Trials on a nanobody binder for ATW55_06850

The target is ATW55_06850, a putative regulatory protein from Bacillota; the sequence below may be only one of its domains. The binder is a nanobody, and each chain is numbered sequentially as shown, not by an antibody scheme.

Target sequence: MNDRLIDLGYGSYVASSRILAIVNPESAPIKRLIQDAREQMKLIDATFGKKTRAVIMADSGHVILAAIEPEAVTARATQDPDKDVHKAQEAGN

Starting binder, the first parent: QVQLQESGGGSVQPGGSLTLSCAASGYTFSKGTMGWFRQAPGKENEGVAAINIEIGVITYADSVKGRFTISRDNAKDTVYLRMNSLKPEDTAIYYCASREYYGNFNGPYEYWGQGTQVTVSS

The two are predicted to dock like this:
């Protein structure tokens, strides 16, 4: 199994195989879930001070906050690793 | 209670590679965050890479992205920092640190190793 790292923005990465769900942070149940994870020391804040755009639920029970859109996380989680590398090389010019 | 032991430092020429290891013992290693930090002469301590031990969320400093890789061997309770394409500005004392909670590089780390020297010079 190829355990690809997904770019969450601002230098943070998570293995795609560890992601159970990707949701937006706007609903009251999700906000409550975030607070519960914080209190249980299972919250990972990968926003680096930017507004939370995506909430990622991991198979370990961790909740990860990212400042990129849920759609961007989903796209990166389903992308072929070889295509991601080629895109980055082309865009990096 | 948590004890951290670094190894793998040394001298290399620019473009060379080194792999640092940080062996941990103690209860909190299996659930916390391990980070690599470095301090160059005359500079402040800076975060290099961090990994949440349980879920494997990784953070890299911009200065090392694409060149350094952090990884973990759960069976050995060891975290590694593979450093490729080393540059003179990577010269520093490298410290392994751990804590119970993941953040980026902000906030206190509870346990620190003694540091290992990495020197990159021609």
């Amino acid at each position: 199994m190829n355990d690809r790292l997904i770019d969450l923005g601002y230098g943070s990465y998570v293995a795609s195989s560890r992601i159970l769900a990707i949701v937006n942070p706007e609903s009251a149940p999700i906000k409550r879930l975030i607070q519960d994870a914080r209190e249980q020391m299972k919250l990972i804040d990968a926003t680096f001070g930017k507004k939370t755009r995506a909430v990622i639920m991991a198979d370990s029970g961790h909740v990860i906050l990212a400042a990129i859109e849920p759609e961007a996380v989903t796209a990166r989680a389903t992308q072929d690793p070889d295509k991601d590398v080629h895109k980055a090389q082309e865009a990096g010019n | 209670q948590v004890q951290l032991q670094e190894s793998g430092g040394g001298s290399v020429q620019p473009g060379g590679s080194l792999t640092l290891s940080c062996a941990a013992s103690g209860y909190t290693f299996s659930k916390g965050t391990m980070g690599w930090f470095r301090q160059a002469p005359g500079k402040e301590n800076e975060g290099v890479a961090a990994i949440n031990i349980e879920i494997g969320v990784i953070t890299y400093a911009d200065s090392v992205k694409g060149r350094f890789t952090i990884s973990r061997d759960n069976a050995k309770d060891t975290v590694y920092l593979r450093m490729n394409s080393l540059k003179p500005e990577d010269t520093a004392i490298y410290y392994c640190a751990s804590r119970e909670y993941y953040g980026n590089f902000n906030g206190p780390y509870e346990y620190w190793g003694q540091g290992t020297q990495v020197t990159v010079s021609s």

The structures and outcomes described here are all computed, not measured: plausible predictions from a structural model that no experiment has verified.

Trial 1. The mutation was E54->R, in the binder's CDR2. E54 formed a salt bridge with the target's K42 and rested against its H62. The E54->R variant, set against the parent, was predicted to be a far weaker binder of the target, so the parent stayed. The model could not place the variant with any confidence. A likely reason is charge: arginine would set a positive group near the positive K42, where glutamate had offered an attractive partner.

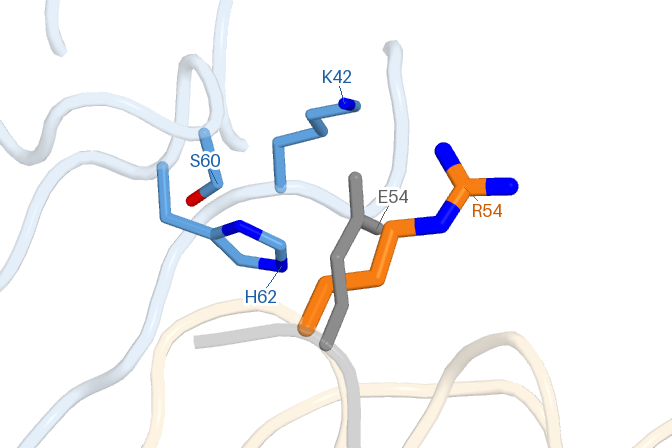
E54->R laid onto the earlier design's pose, with the old side chain in gray, the new one in orange and the target's K42, S60 and H62 in blue. The close-ups each come from a single predicted structure, whose polar contacts are dashed; the discussion ignores those that don't recur across predictions.

Trial 2. The mutation was I58->R, near the end of CDR2. I58 paired with the target's Y13 through a backbone-to-backbone hydrogen bond, and its side chain had no listed contact. Relative to the parent, I58->R was predicted to strengthen the association with the target, and it became the new parent. The backbone pairing survived, and R58 now lay against the target's L5. Next door, T59 gained a side-chain hydrogen bond to the backbone of G11 and a contact with S12. Arginine's long side chain probably helped by reaching L5.

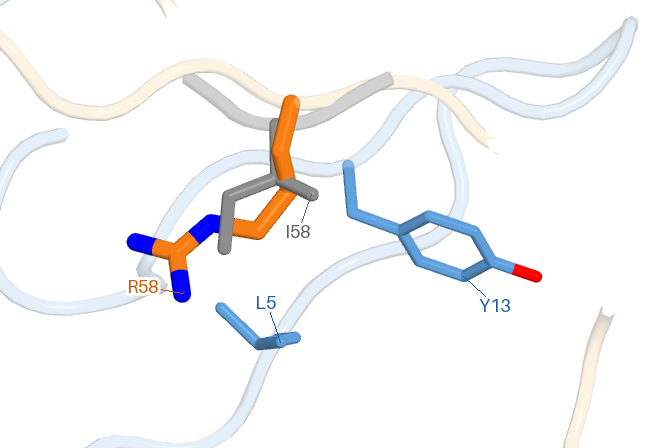
Close-up of I58->R with the target's L5 and Y13.

Trial 3. The mutation was R58->K, at the position just described, where R58 touched the target's L5 and paired with Y13 through the backbone. Variant R58->K behaved in the model as a compromised binder, and the parent was kept. K58 held the backbone bond to Y13 but lost L5, while the binder's Y102 picked up a contact with the target's M41. Lysine is also positive, so charge alone did not seem to be enough; the contact with L5 may matter too.

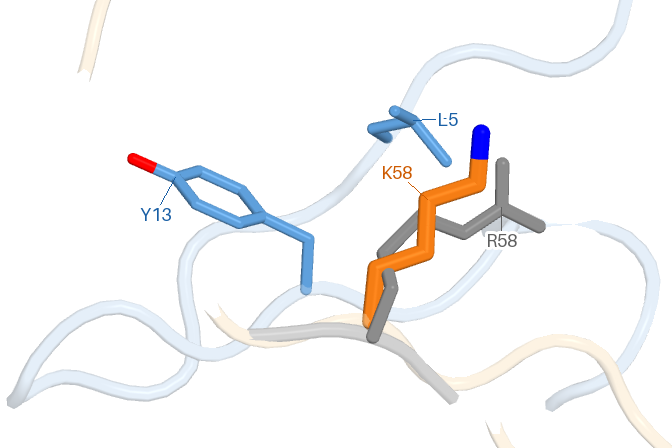
Close-up of R58->K with the target's L5 and Y13.

Trial 4. The mutation was R58->D, which replaced the same L5-touching arginine with a short, acidic residue. Relative to the parent, R58->D seemed in the predictions to strongly disfavor complex formation with the target, and it was dropped. No reliable placement of the variant emerged, so its contacts cannot be read. Aspartate is much shorter than arginine and opposite in charge, and either difference could have hurt.

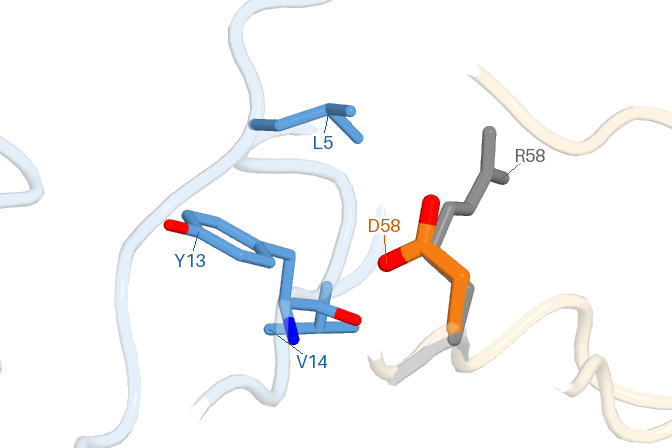
R58->D laid onto the earlier design's pose, with the target's L5, Y13 and V14.

Trial 5. The mutations were R58->P + N104->S. R58 had its usual contacts with the target's L5 and Y13, while N104, in CDR3, only grazed the target's D45. With R58->P + N104->S applied to the binder, binding was predicted to go down sharply, and the parent stayed. The model again gave no trustworthy pose. Proline is compact and rigid, a doubtful substitute for a long, flexible arginine, but the two mutations were not separated, so the loss cannot be assigned to either.

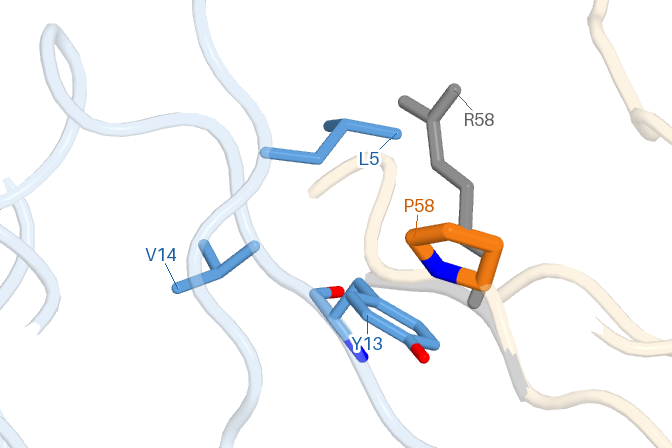
R58->P laid onto the earlier design's pose, with the target's L5, Y13 and V14.

Trial 6. The mutation was R58->T, a small polar residue in place of the arginine that met the target's L5 and Y13. The R58->T variant, set against the parent, was predicted to be a much weaker binder of the target, and it was not carried forward. T58 kept the backbone bond to Y13 but no longer touched L5, and T59 lost its hydrogen bond to the backbone of G11. Threonine is probably too short to stand in for arginine here.

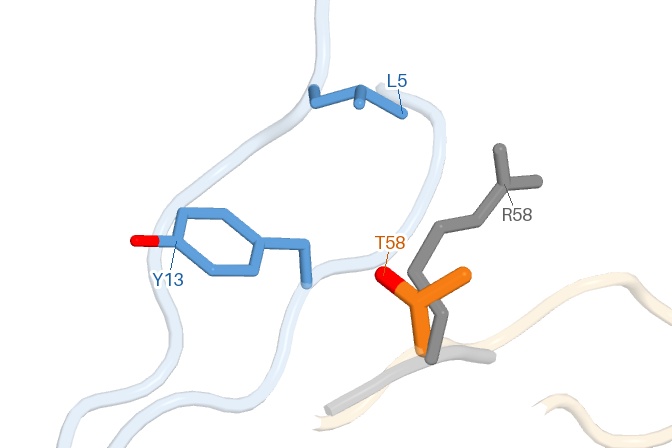
Close-up of R58->T with the target's L5 and Y13.

Trial 7. The mutation was N52->M, in CDR2, where N52 sat against the target's I44. Relative to the parent, N52->M was predicted to weaken the association with the target, and the parent was retained. M52 still touched I44, and the binder's I55 gained a contact with that same residue. The contacts therefore do not explain the loss: a greasier side chain beside a greasy target residue looked reasonable, yet it ranked lower.

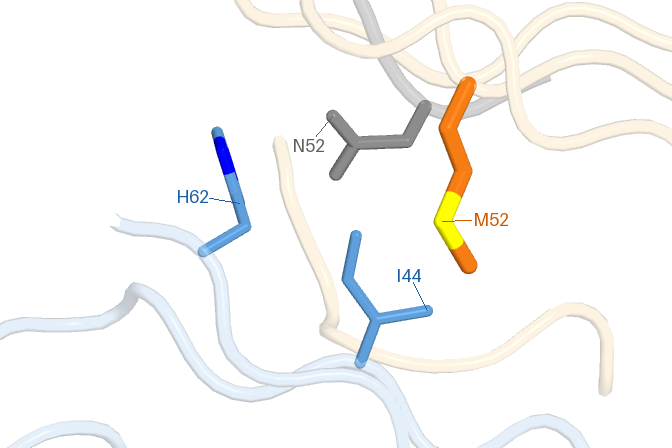
Close-up of N52->M with the target's I44 and H62.

Trial 8. The mutation was I55->P, in the middle of CDR2. I55 made a backbone hydrogen bond to the target's R18 and nestled against R18 and H62. Variant I55->P behaved in the model as a badly compromised binder, and it was rejected. P55 kept those contacts and added I44 and A58, but its surroundings shifted: E54 exchanged its salt bridge with K42 for one with R18, and T59 lost its bond to the backbone of G11. Proline's rigidity may have forced an unfavorable rearrangement, although the contacts alone do not settle it.

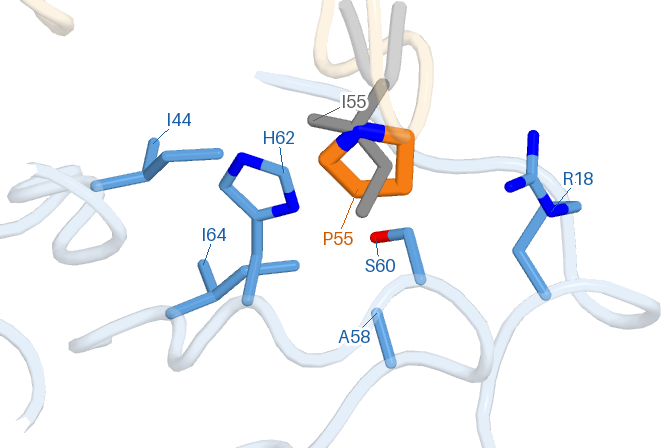
Close-up of I55->P with the target's R18, I44, A58, S60, H62 and I64.

Trial 9. The mutations were N52->A + R58->T. N52 touched the target's I44; R58 touched L5 and paired with the backbone of Y13. Relative to the parent, N52->A + R58->T seemed in the predictions to strongly disfavor complex formation with the target, and the parent remained. A52 had only a marginal contact with I44, T58 kept Y13 but not L5, and the binder's G103 lost its backbone bond to the target's D45. R58->T alone had already given a large predicted loss, so the part played by N52->A is unknown.

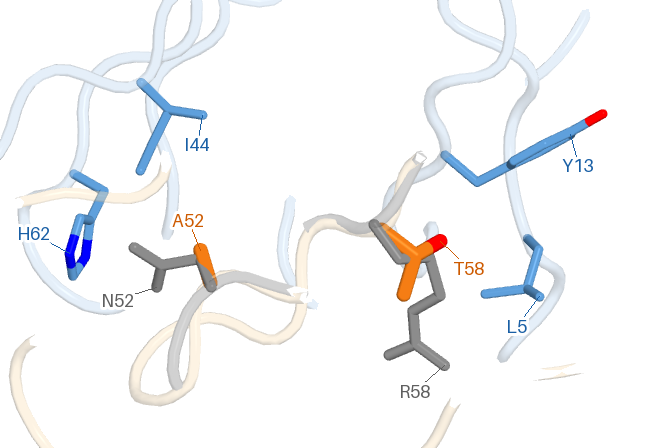
Close-up of R58->T and N52->A with the target's L5, Y13, I44 and H62.

Trial 10. The mutations were K31->N + R99->K. K31, in CDR1, lay against the target's M41, while R99, in CDR3, had no steady contact with the target. With K31->N + R99->K applied to the binder, binding was predicted to go up, and both mutations were carried into the new parent. N31 formed side-chain hydrogen bonds to the backbone of M41 and to H62; K99 still touched nothing steadily, and T59 lost its bond to the backbone of G11. The new polar contacts of N31 offer a plausible reason, but neither mutation was tested alone.

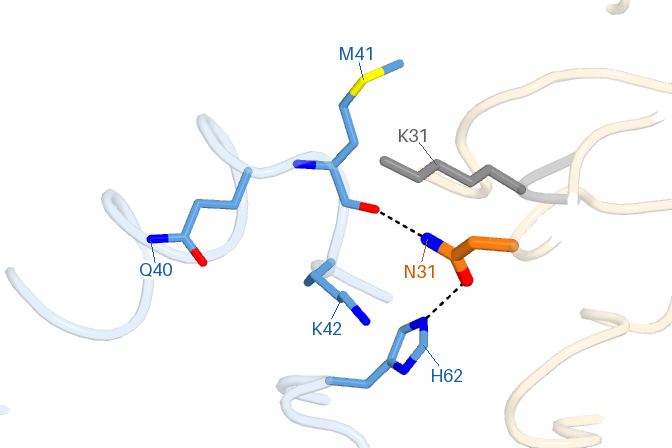
Close-up of K31->N with the target's Q40, M41, K42 and H62.

Trial 11. The mutation was R58->A, which cut the arginine contacting the target's L5 and Y13 back to a single methyl group. The R58->A variant, set against the parent, was predicted to be a far weaker binder of the target, and the parent held. The model produced no dependable pose. Alanine has neither the length nor the charge of arginine, which probably left the area around L5 unfilled.

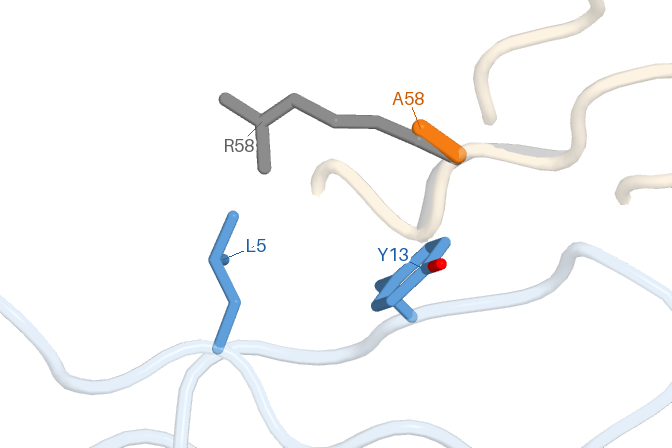
Close-up of R58->A with the target's L5 and Y13.

Trial 12. The mutation was V57->L, in CDR2, where V57 was in contact with the target's V14, I44 and I64. Relative to the parent, V57->L was predicted to weaken the association with the target by a large margin, and it was discarded. L57 kept V14 and I64 but lost I44, as did the neighboring N52. Gains elsewhere, a backbone bond from I55 to R18 and a contact between the binder's K65 and Y13, did not compensate. Leucine is just as greasy as valine but larger, so a tight fit may be the issue.

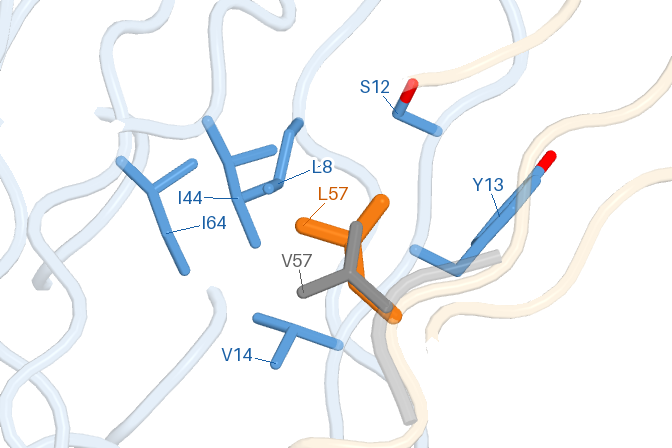
Close-up of V57->L with the target's L8, S12, Y13, V14, I44 and I64.

Trial 13. The mutation was I55->A. In this parent, I55 covered the target's R18, A58 and H62. Variant I55->A behaved in the model as a severely compromised binder, and the parent was unchanged. A55 touched only H62. The smaller side chain probably gave up too much nonpolar contact.

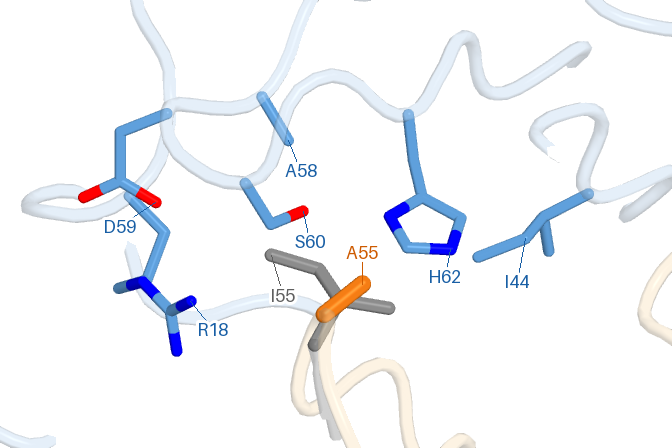
Close-up of I55->A with the target's R18, I44, A58, D59, S60 and H62.

Trial 14. The mutation was G56->S, in CDR2, where G56 came only marginally near the target's Y13. Relative to the parent, G56->S seemed in the predictions to disfavor complex formation with the target, and the glycine stayed. S56 had the same marginal contact, so the contacts do not explain the drop. Glycine's unusual backbone freedom may be useful in this loop, but that is only a guess.

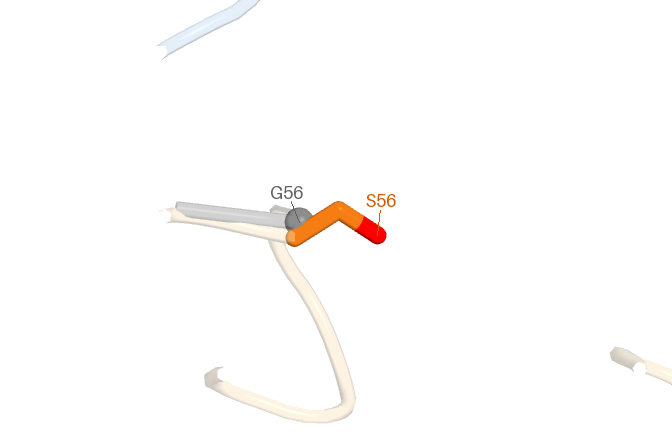
Close-up of G56->S, where no target residue is close enough to be drawn.

Trial 15. The mutation was Y102->S, in CDR3, where Y102 leaned on the target's I44. With Y102->S applied to the binder, binding was predicted to go up, and the variant became the new parent. S102 had no steady contact of its own, but the binder's I55 and F105 both moved onto I44, and T59 regained its bond to the backbone of G11. Removing a bulky ring may have made room for these neighbors.

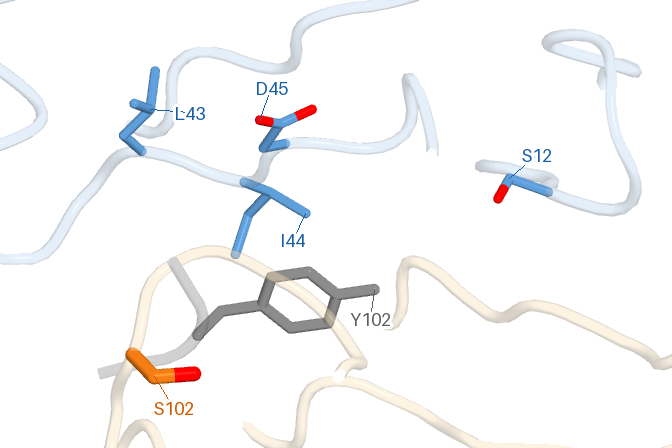
Close-up of Y102->S with the target's S12, L43, I44 and D45.

Trial 16. The mutations were R58->T + N106->S. R58 again met the target's L5 and Y13, and N106, in CDR3, just brushed F48. The R58->T + N106->S variant, set against the parent, was predicted to be a weaker binder of the target, and it was not adopted. T58 kept the backbone bond to Y13 without L5, S106 had no steady contact, and I55 gained a backbone bond to R18. The lost reach to L5 is again a likely factor, though the share due to N106->S was not isolated.

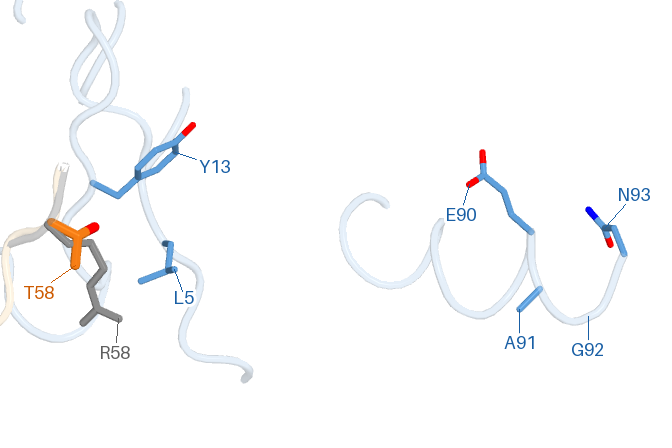
Close-up of R58->T with the target's L5, Y13, E90, A91, G92 and N93.

Trial 17. The mutations were E54->Y + G56->N. In this parent, E54 rested on the target's H62 without the earlier salt bridge to K42, and G56 was only marginally near Y13. Relative to the parent, E54->Y + G56->N was predicted to weaken the association with the target greatly, and the parent stood. Y54 still met H62 and N56 stayed marginal, but I55 lost its contact with I44. The loss of glutamate's negative charge may have contributed; the pair was not split, so neither mutation can be blamed alone.

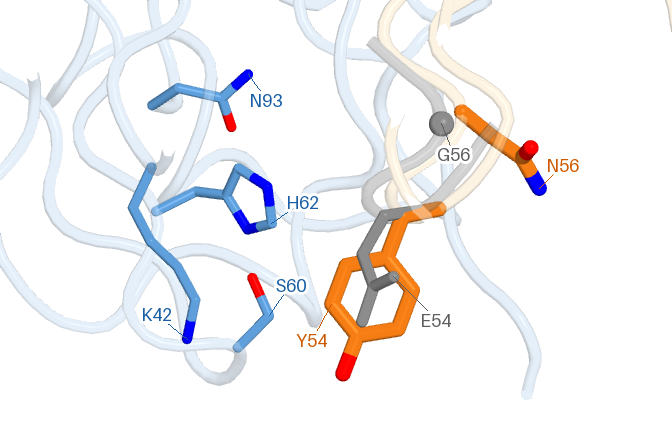
Close-up of E54->Y and G56->N with the target's K42, S60, H62 and N93.

Trial 18. The mutations were I55->Y + R58->K. I55 covered the target's R18, I44, A58 and H62, and R58 held L5 and Y13. Variant I55->Y + R58->K behaved in the model as a drastically compromised binder, and the parent was kept. No credible pose was found. Tyrosine is bulkier and more polar than isoleucine and may not fit this spot, but R58->K had been unfavorable by itself in an earlier parent, so the blame cannot be divided.

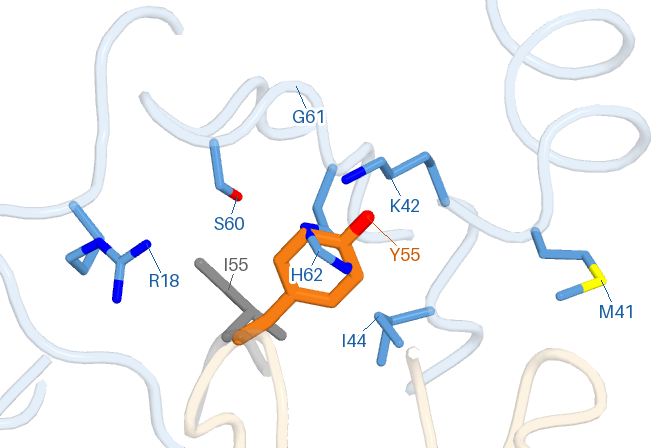
I55->Y laid onto the earlier design's pose, with the target's R18, M41, K42, I44, S60, G61 and H62.

The best design overall was therefore the parent from trial 15, which carries K31->N, I58->R, R99->K and Y102->S. It was predicted to be a far stronger binder than the starting design.

Final binder: QVQLQESGGGSVQPGGSLTLSCAASGYTFSNGTMGWFRQAPGKENEGVAAINIEIGVRTYADSVKGRFTISRDNAKDTVYLRMNSLKPEDTAIYYCASKEYSGNFNGPYEYWGQGTQVTVSS

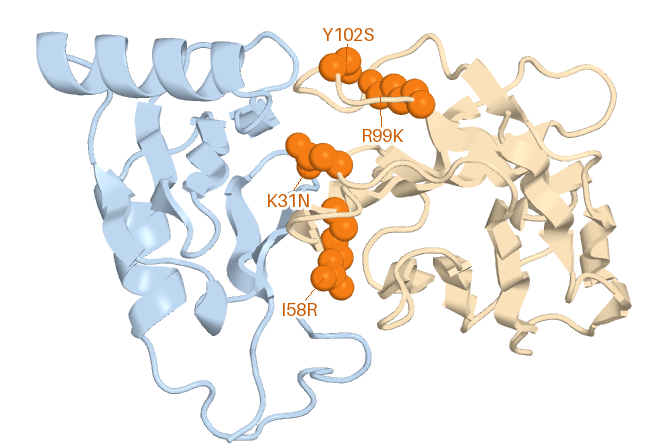
The whole final complex, with the target in pale blue, the binder in pale orange and the side chains that differ from the start as orange spheres.

What does this target want from a binder? The predictions favor a CDR2 that presents a close-fitting nonpolar surface flanked by charged residues. At 55, isoleucine suits the patch formed by the target's R18, I44, A58 and H62; alanine and proline both ranked far lower, and tyrosine failed in a pair. At 57, valine fits against V14, I44 and I64, and even leucine was costly. At 58, arginine did best: it reaches L5 while its backbone pairs with Y13. Isoleucine, lysine, threonine, alanine and aspartate all ranked lower there, and proline did so alongside a second mutation.

At 54, the predictions favor glutamate near K42 and H62. Arginine, with its opposite charge, is the clearest thing to avoid; tyrosine was tried only in a pair. Glycine at 56 and asparagine at 52 are also best kept, though the contacts do not show why. In CDR3, a small serine at 102 appears better than tyrosine, perhaps because it lets I55 and F105 reach I44. Asparagine at 31 looks promising for its hydrogen bonds to M41 and H62, with the caution that it arrived together with R99->K.

Other modelled contacts, from T59, Y60, Y101, G103 and F105, were never tested by mutation, so their importance remains open. The broader lesson is that filling a contact is not enough: N52->M and I55->P kept or gained contacts yet ranked lower, while Y102->S gave up its own contact and ranked higher.